# Substitutions in a minibinder against a CFEM domain-containing protein

The target is a CFEM domain-containing protein from Opisthokonta.

Target sequence: MKLTTLLAVTLATLAASQTINDVPKCAIPCLDDAIKSKTSCDVKDYKCVCKKENFRKVQGAATACVVQKCGSDVALQQVLPATRKLCAAQ

Starting minibinder sequence: QKEEERKARREALRIMREMIEKADDEDFKDFLKFLYNKLEKNPEGLDESGFKLMMELFKEQTEDEEMQKLMKKFHKAYMKQMRALKNQ

Modelled complex:
């Protein structure tokens, strides 16, 4: 009973963190830098980052870096959808 | 044909400068300056994914109706330039 309760809580925590893993890794440093420079959010606080005004600032600041590091195709087809999905889950 | 391309390009860049001048949010203004620089450095146009990405991001950067109208005018001028380039 106690062991199964502990496992359930742990698995739920891991499942919540896997949404960021859908974002291509080439974009992560770009997003982290934008979060640090444009918001007061903790870099891993996606509820904070995904608030409309914060996300707008992060997206605007990160775009040049994401295009340079990932290319326009990956940015359009993978990064943008993955970040939209991440924020829809918040 | 070359004159029509140059006129369309001048009009597209002029509209971007107007949007930059009228924007009062510094983060949105910086986004517009980034787009302007990409267009200026790419006189033959952006690749299709790059242009589509910029248009998708513009929708999320502002809700201002005057800015949306200016972006539609820009898009029209940009496409006129691209068609003129194709026809030379």
């Amino acid at each position: 009973m106690k062991l199964t309760t502990l496992l359930a809580v742990t698995l739920a925590t891991l499942a919540a963190s896997q949404t960021i893993n859908d974002v291509p890794k080439c974009a992560i440093p770009c997003l982290d830098d934008a979060i640090k420079s444009k918001t007061s959010c903790d870099v891993k606080d996606y509820k904070c980052v995904c608030k409309k005004e914060n996300f707008r600032k992060v997206q605007g600041a990160a775009t040049a870096c994401v295009v340079q590091k990932c290319g326009s195709d990956v940015a359009l087809q993978q990064v943008l959808p993955a970040t939209r999905k991440l924020c829809a889950a918040q | 044909q070359k004159e029509e391309e140059r006129k369309a390009r001048r009009e597209a860049l002029r509209i971007m400068r107007e949007m930059i001048e009228k924007a009062d949010d510094e983060d949105f203004k910086d986004f517009l300056k980034f787009l302007y620089n990409k267009l200026e450095k790419n006189p033959e146009g952006l690749d299709e994914s790059g242009f589509k990405l910029m248009m998708e991001l513009f929708k999320e950067q502002t809700e201002d109706e005057e800015m949306q109208k200016l972006m539609k005018k820009f898009h029209k001028a940009y496409m006129k330039q691209m068609r003129a380039l194709k026809n030379q």

All structures and outcomes described here are computed rather than measured, and may not reflect real binding.

## Design 1: Glu63Gln

Following Glu63Gln, predicted binding is reduced relative to the starting design, which is the first incumbent. Binder Glu63 lies in the loop after helix 3 and forms a salt bridge with target Lys52. Glutamine is similar in size but neutral, and it makes no persistent contact, which suggests that the charge is what matters here. The substitution is discarded.

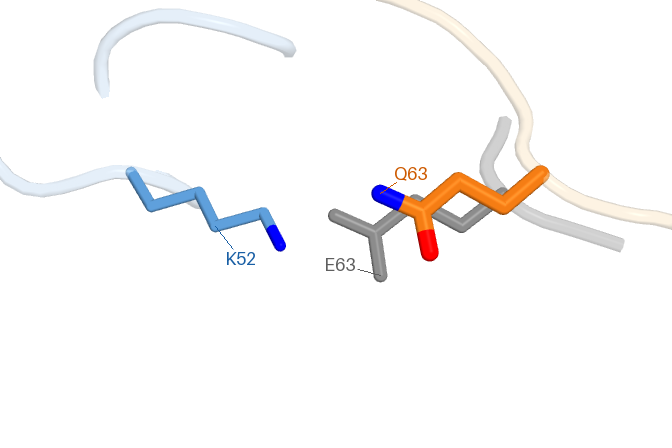
Glu63Gln and target Lys52, with the old side chain in gray, the new one in orange and target residues in blue. In every panel, a dashed line is a polar contact in that particular model; the text goes by what most predictions agree on, which may be fewer bonds.

## Design 2: Glu60Lys

Glu60Lys on the binder sends predicted binding sharply down against the incumbent. Glu60, in helix 3, packs against and hydrogen-bonds to target Gln59, and forms a salt bridge with target Arg84. Lysine gives up these interactions and places a positive charge beside Arg84, so the likely cause is attraction turning into repulsion.

Helix 2 of the binder also changes its contacts: Asp27 now meets target Gly60, Phe31 meets target Thr63 and Ala64, and Phe34 leaves Thr63. The added packing does not compensate, and Glu60 stays.

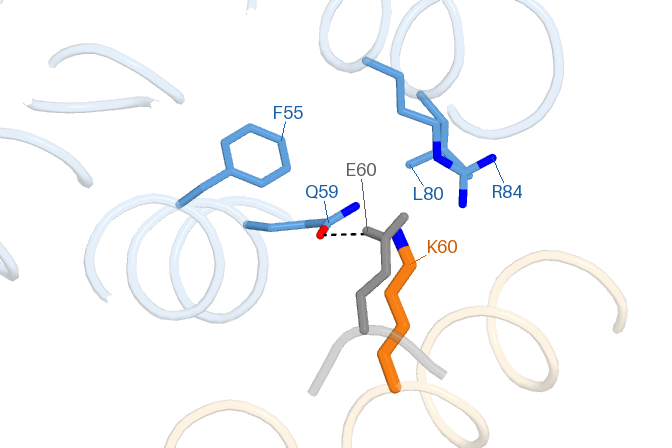
Glu60Lys with target Phe55, Gln59, Leu80 and Arg84.

## Design 3: Phe28Ile

Swapping in Phe28Ile is expected to give a weaker binder than the incumbent. Position 28, in helix 2, only grazes target Arg56 with either side chain, so the contacts do not explain the loss. Isoleucine branches at its β-carbon and may sit less comfortably in this part of the helix. It is not kept.

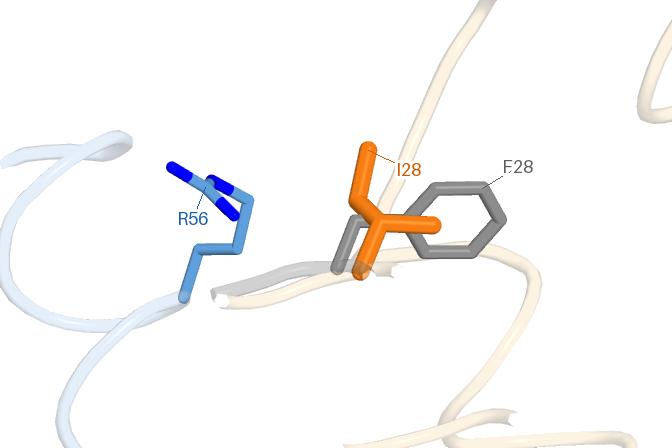
Phe28Ile beside target Arg56.

## Design 4: Phe34Trp

Following Phe34Trp, modelled binding is greatly reduced. Binder Phe34, in helix 2, rests on target Thr63 and Ala64. Tryptophan keeps the contact with Ala64 but not with Thr63, which binder Phe31 takes up instead. These small target side chains lie close to their helix backbone, and the larger indole ring may be hard to seat against them. The incumbent is unchanged.

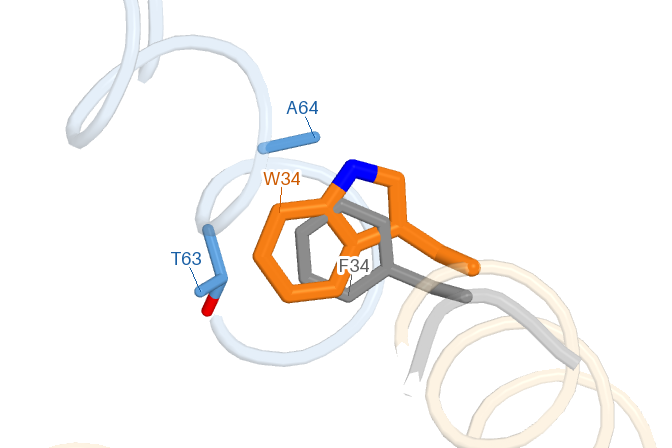
Phe34Trp with target Thr63 and Ala64.

## Design 5: Asp27Leu

Asp27Leu on the binder puts predicted binding far below the incumbent's. Asp27, in helix 2, forms a salt bridge with target Lys38. Leucine packs against target Lys38 and Lys57 but cannot pair with either charge, and binder Ser49 also loses its packing on target Ser72. Nonpolar contact with the lysines appears to be a poor exchange for an ion pair, and Asp27 is retained.

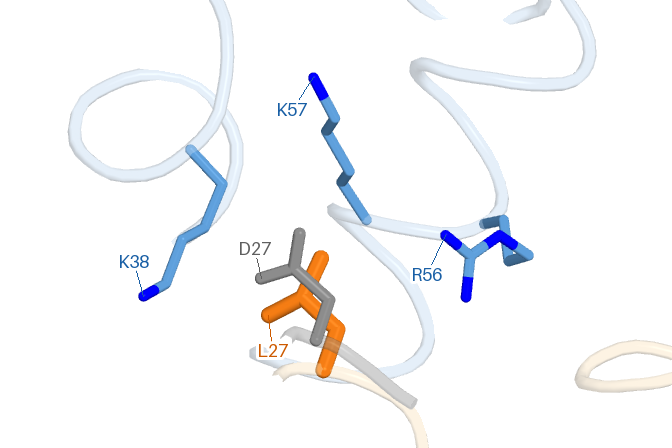
Asp27Leu with target Lys38, Arg56 and Lys57.

## Design 6: Glu56Gln and Leu57Tyr

Swapping in Glu56Gln and Leu57Tyr is predicted to leave a much weaker binder. Both positions are in helix 3. In the incumbent, Glu56 packs against target Leu80 and pairs with target Arg84, while Leu57 lies against target Gln59 and Thr63.

The variant has no reliably modelled position on the target, so its contacts cannot be read. Either the missing charge or the bulky phenol ring could be responsible, and neither substitution is kept.

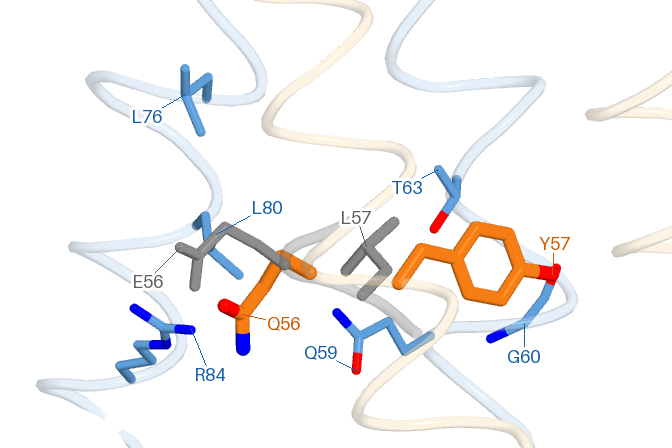
Leu57Tyr and Glu56Gln with target Gln59, Gly60, Thr63, Leu76, Leu80 and Arg84.

## Design 7: Asp25Glu and Leu57Phe

Following Asp25Glu and Leu57Phe, predicted binding again falls far short of the incumbent's. Asp25, in the loop before helix 2, normally forms a salt bridge with target Arg56, and glutamate preserves that charge on a longer side chain. Phenylalanine puts a rigid ring where leucine fitted against target Gln59 and Thr63.

The placement of this variant is also uncertain. Designs 6 and 7 share an aromatic residue at position 57, which hints at crowding, although neither tests it alone. The pair is discarded.

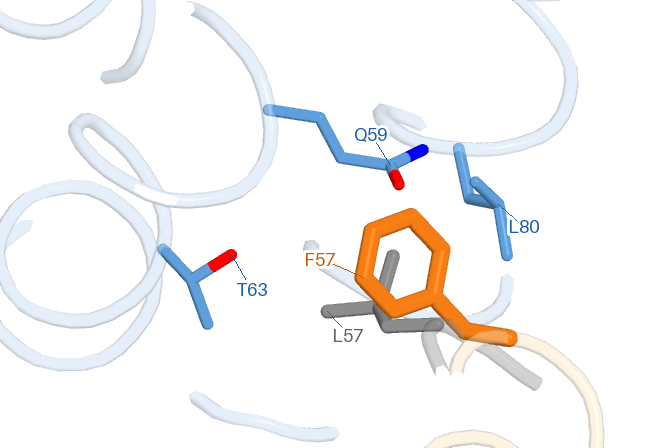
Leu57Phe, with the variant laid onto the earlier design's pose, shown with target Gln59, Thr63 and Leu80.

## Design 8: Ser49Arg and Glu63Lys

Ser49Arg with Glu63Lys on the binder brings computed binding steeply down. Ser49, in helix 3, nestles against target Ser72 and Asp73 and hydrogen-bonds to the latter. Arginine could in principle pair with Asp73, but it needs far more room. Lysine at binder position 63 would face the like charge of target Lys52. No dependable binding arrangement emerges to test either idea, and the incumbent stands.

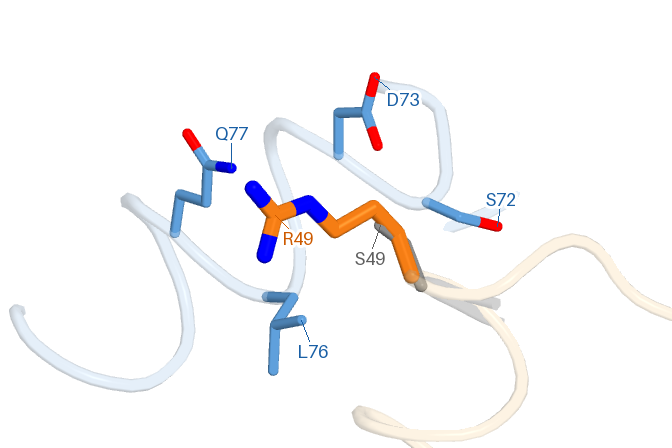
Ser49Arg with target Ser72, Asp73, Leu76 and Gln77.

## Design 9: Leu53Ile and Glu56Gln

Swapping in Leu53Ile and Glu56Gln is expected to weaken the binder severely. Leu53, in helix 3, covers a nonpolar patch formed by target Ala75 and Leu76. Isoleucine is similarly hydrophobic but differently shaped, while glutamine at position 56 lacks the charge that pairs with target Arg84.

The complex cannot be modelled with confidence. Glu56Gln is shared with design 6 and is therefore suspect, but its effect is not isolated. Neither substitution goes forward.

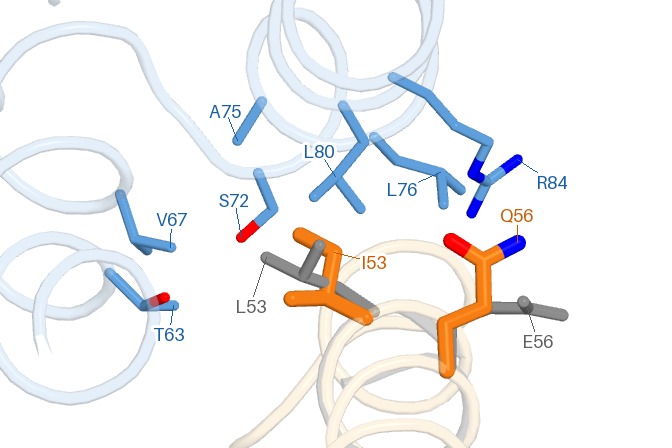
Leu53Ile and Glu56Gln with target Thr63, Val67, Ser72, Ala75, Leu76, Leu80 and Arg84.

## Design 10: Leu53Ala and Glu60Trp

Following Leu53Ala and Glu60Trp, predicted binding is greatly diminished. Alanine removes most of the side chain that covers target Ala75 and Leu76. Tryptophan replaces the carboxylate serving target Gln59 and Arg84 with a large neutral ring. Both changes could plausibly disrupt the helix 3 interface, but the variant's docking is too uncertain to show how. Both are dropped.

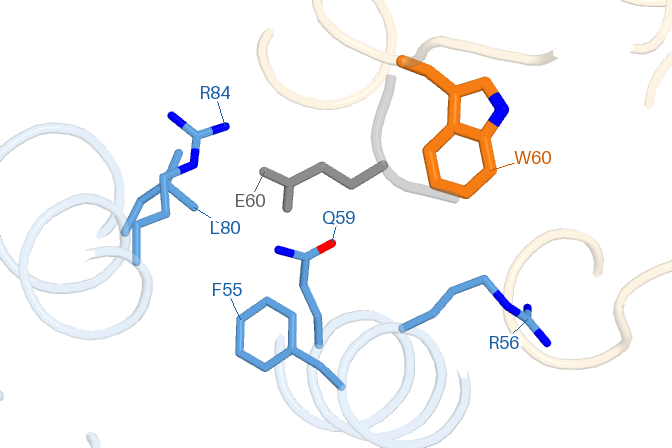
Glu60Trp, with the variant laid onto the earlier design's pose, shown with target Phe55, Arg56, Gln59, Leu80 and Arg84.

## Design 11: Ser49Asn

Ser49Asn on the binder lowers predicted binding against the incumbent. Asparagine keeps the hydrogen bond and packing with target Asp73, but touches target Leu76 in place of Ser72. Binder Asp27 also gains packing on target Lys38. Since the hydrogen bond survives, the loss may come from fitting a larger polar group into a close approach between the chains. Ser49 stays.

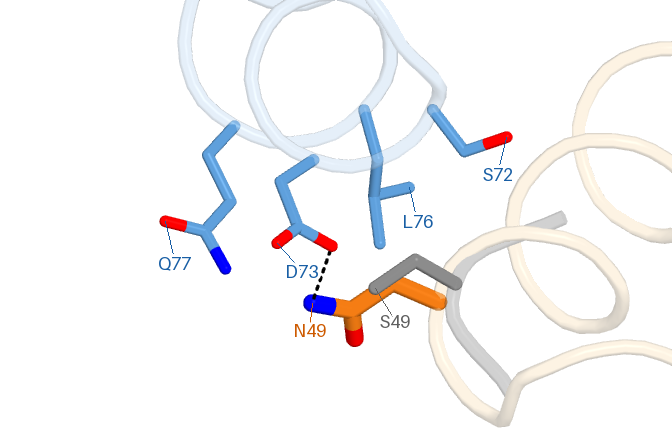
Ser49Asn with target Ser72, Asp73, Leu76 and Gln77.

## Design 12: Asp25Ser and Gln68Lys

Swapping in Asp25Ser and Gln68Lys is predicted to yield a weaker binder. Serine at loop position 25 loses the salt bridge with target Arg56 and finds no lasting replacement. Position 68, in helix 4, has no sustained target contact as either glutamine or lysine. The lost ion pair is the likelier cause, though an indirect effect of Lys68 cannot be excluded. The incumbent is retained.

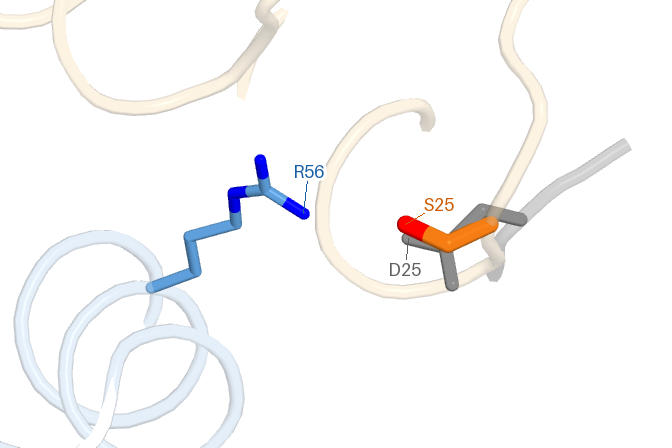
Asp25Ser beside target Arg56.

## Design 13: Leu57Ala and Glu63Thr

Following Leu57Ala and Glu63Thr, modelled binding is much reduced. Where leucine packed against target Gln59 and Thr63, alanine only brushes Gln59. Threonine at binder position 63 gives up the salt bridge with target Lys52. Losing that bridge in design 1 carries a smaller penalty, so the missing packing may add to the damage, although threonine could have a cost of its own. The pair is not kept.

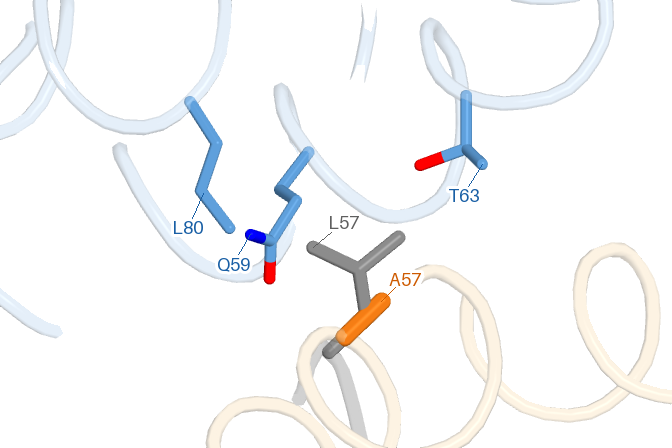
Leu57Ala with target Gln59, Thr63 and Leu80.

## Design 14: Phe28Leu

Phe28Leu on the binder raises predicted binding above the incumbent's. Like phenylalanine and isoleucine, leucine makes only glancing contact with target Arg56. Elsewhere, binder Glu56 gains a backbone hydrogen bond with target Arg84. Binder Phe34 loses its packing on target Thr63, and target Gln59 loses its packing with binder Glu60 and its hydrogen bond with binder Gln61.

These shifts do not readily account for the gain. Leucine favors helices more than isoleucine does and is smaller than phenylalanine, so it may fit better within the binder itself. This design becomes the incumbent.

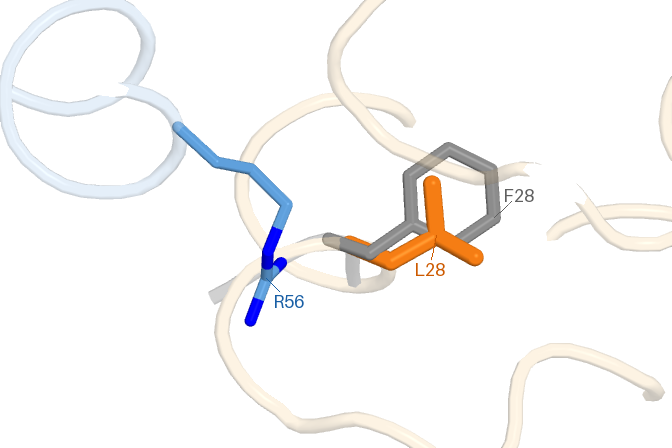
Phe28Leu beside target Arg56.

## Design 15: Ser49Ala

Swapping Ser49Ala into the new incumbent is expected to leave an about equally good binder. Alanine preserves the packing on target Ser72 and Asp73 but cannot form serine's hydrogen bond. Asparagine kept that bond and was still predicted to bind less well, so small size appears to matter more here than hydrogen bonding. With no clear gain, Ser49 is retained.

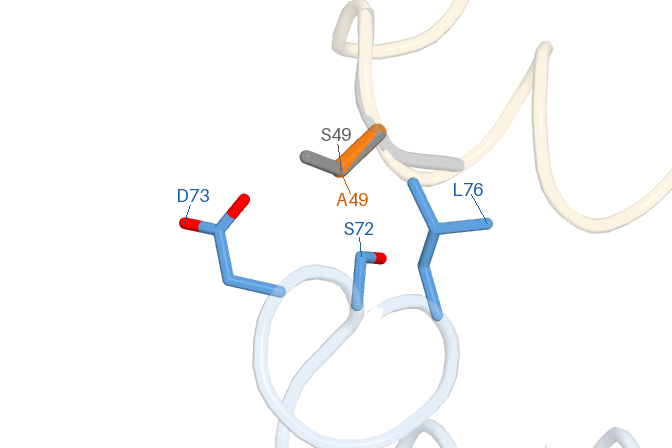
Ser49Ala with target Ser72, Asp73 and Leu76.

## Design 16: Lys29Arg and Leu57Ile

Following Lys29Arg and Leu57Ile, predicted binding is enhanced over the Leu28 incumbent. Position 29, in helix 2, makes no stable target contact before or after. Ile57 packs against target Gln59 but, unlike leucine, not against Thr63. Meanwhile, binder Glu60 recovers its packing on Gln59, and binder Gln61 its hydrogen bond to that residue.

Isoleucine may let helix 3 settle more closely around Gln59, but neither substitution is tested alone, so the gain belongs to the pair. Both are carried forward.

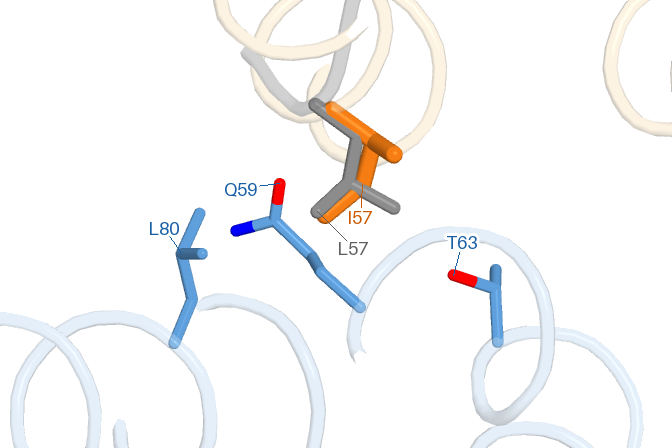
Leu57Ile with target Gln59, Thr63 and Leu80.

## Resulting design

Design 16 is the best overall, carrying Phe28Leu, Lys29Arg and Leu57Ile. Its interface is modelled with confidence, and it is predicted to bind far better than the starting design.

Final sequence: QKEEERKARREALRIMREMIEKADDEDLRDFLKFLYNKLEKNPEGLDESGFKLMMEIFKEQTEDEEMQKLMKKFHKAYMKQMRALKNQ

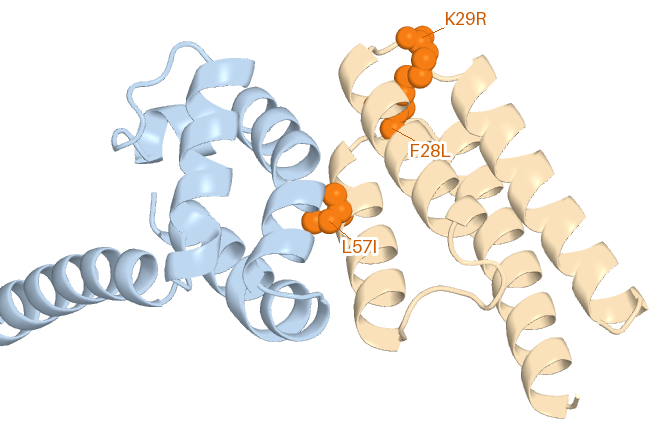
The whole final complex, with the target in pale blue, the binder in pale orange and the side chains that differ from the start as orange spheres.

## What the predictions favor

The predictions favor acidic binder residues opposite the target's basic ones: Asp25 with target Arg56, Asp27 with target Lys38, Glu56 and Glu60 with target Arg84, and Glu63 with target Lys52. Every design that removes one of these charges fares worse, although only positions 27, 60 and 63 are tested alone. Binder Asp47 ends up near the like charge of target Asp73, with untested consequences.

Helix 3 carries most of the packing. Binder Lys52 meets target Leu76, Leu53 covers target Ala75, Leu76 and Leu80, and Met54 meets target Thr63. Binder Ile57, Glu60 and Gln61 gather around target Gln59. Medium-sized aliphatic side chains appear to suit positions 53 and 57, with leucine preferred at 53, though this evidence comes from paired substitutions. Position 49 favors a small residue, serine or alanine. In helix 2, phenylalanine is preferred to tryptophan at position 34, against target Ala64, and leucine is the best residue tried at position 28 despite its marginal contact.

The predictions argue against neutralizing or reversing the paired acidic residues, enlarging position 34 or 49 and, more tentatively, placing an aromatic ring or alanine at position 57.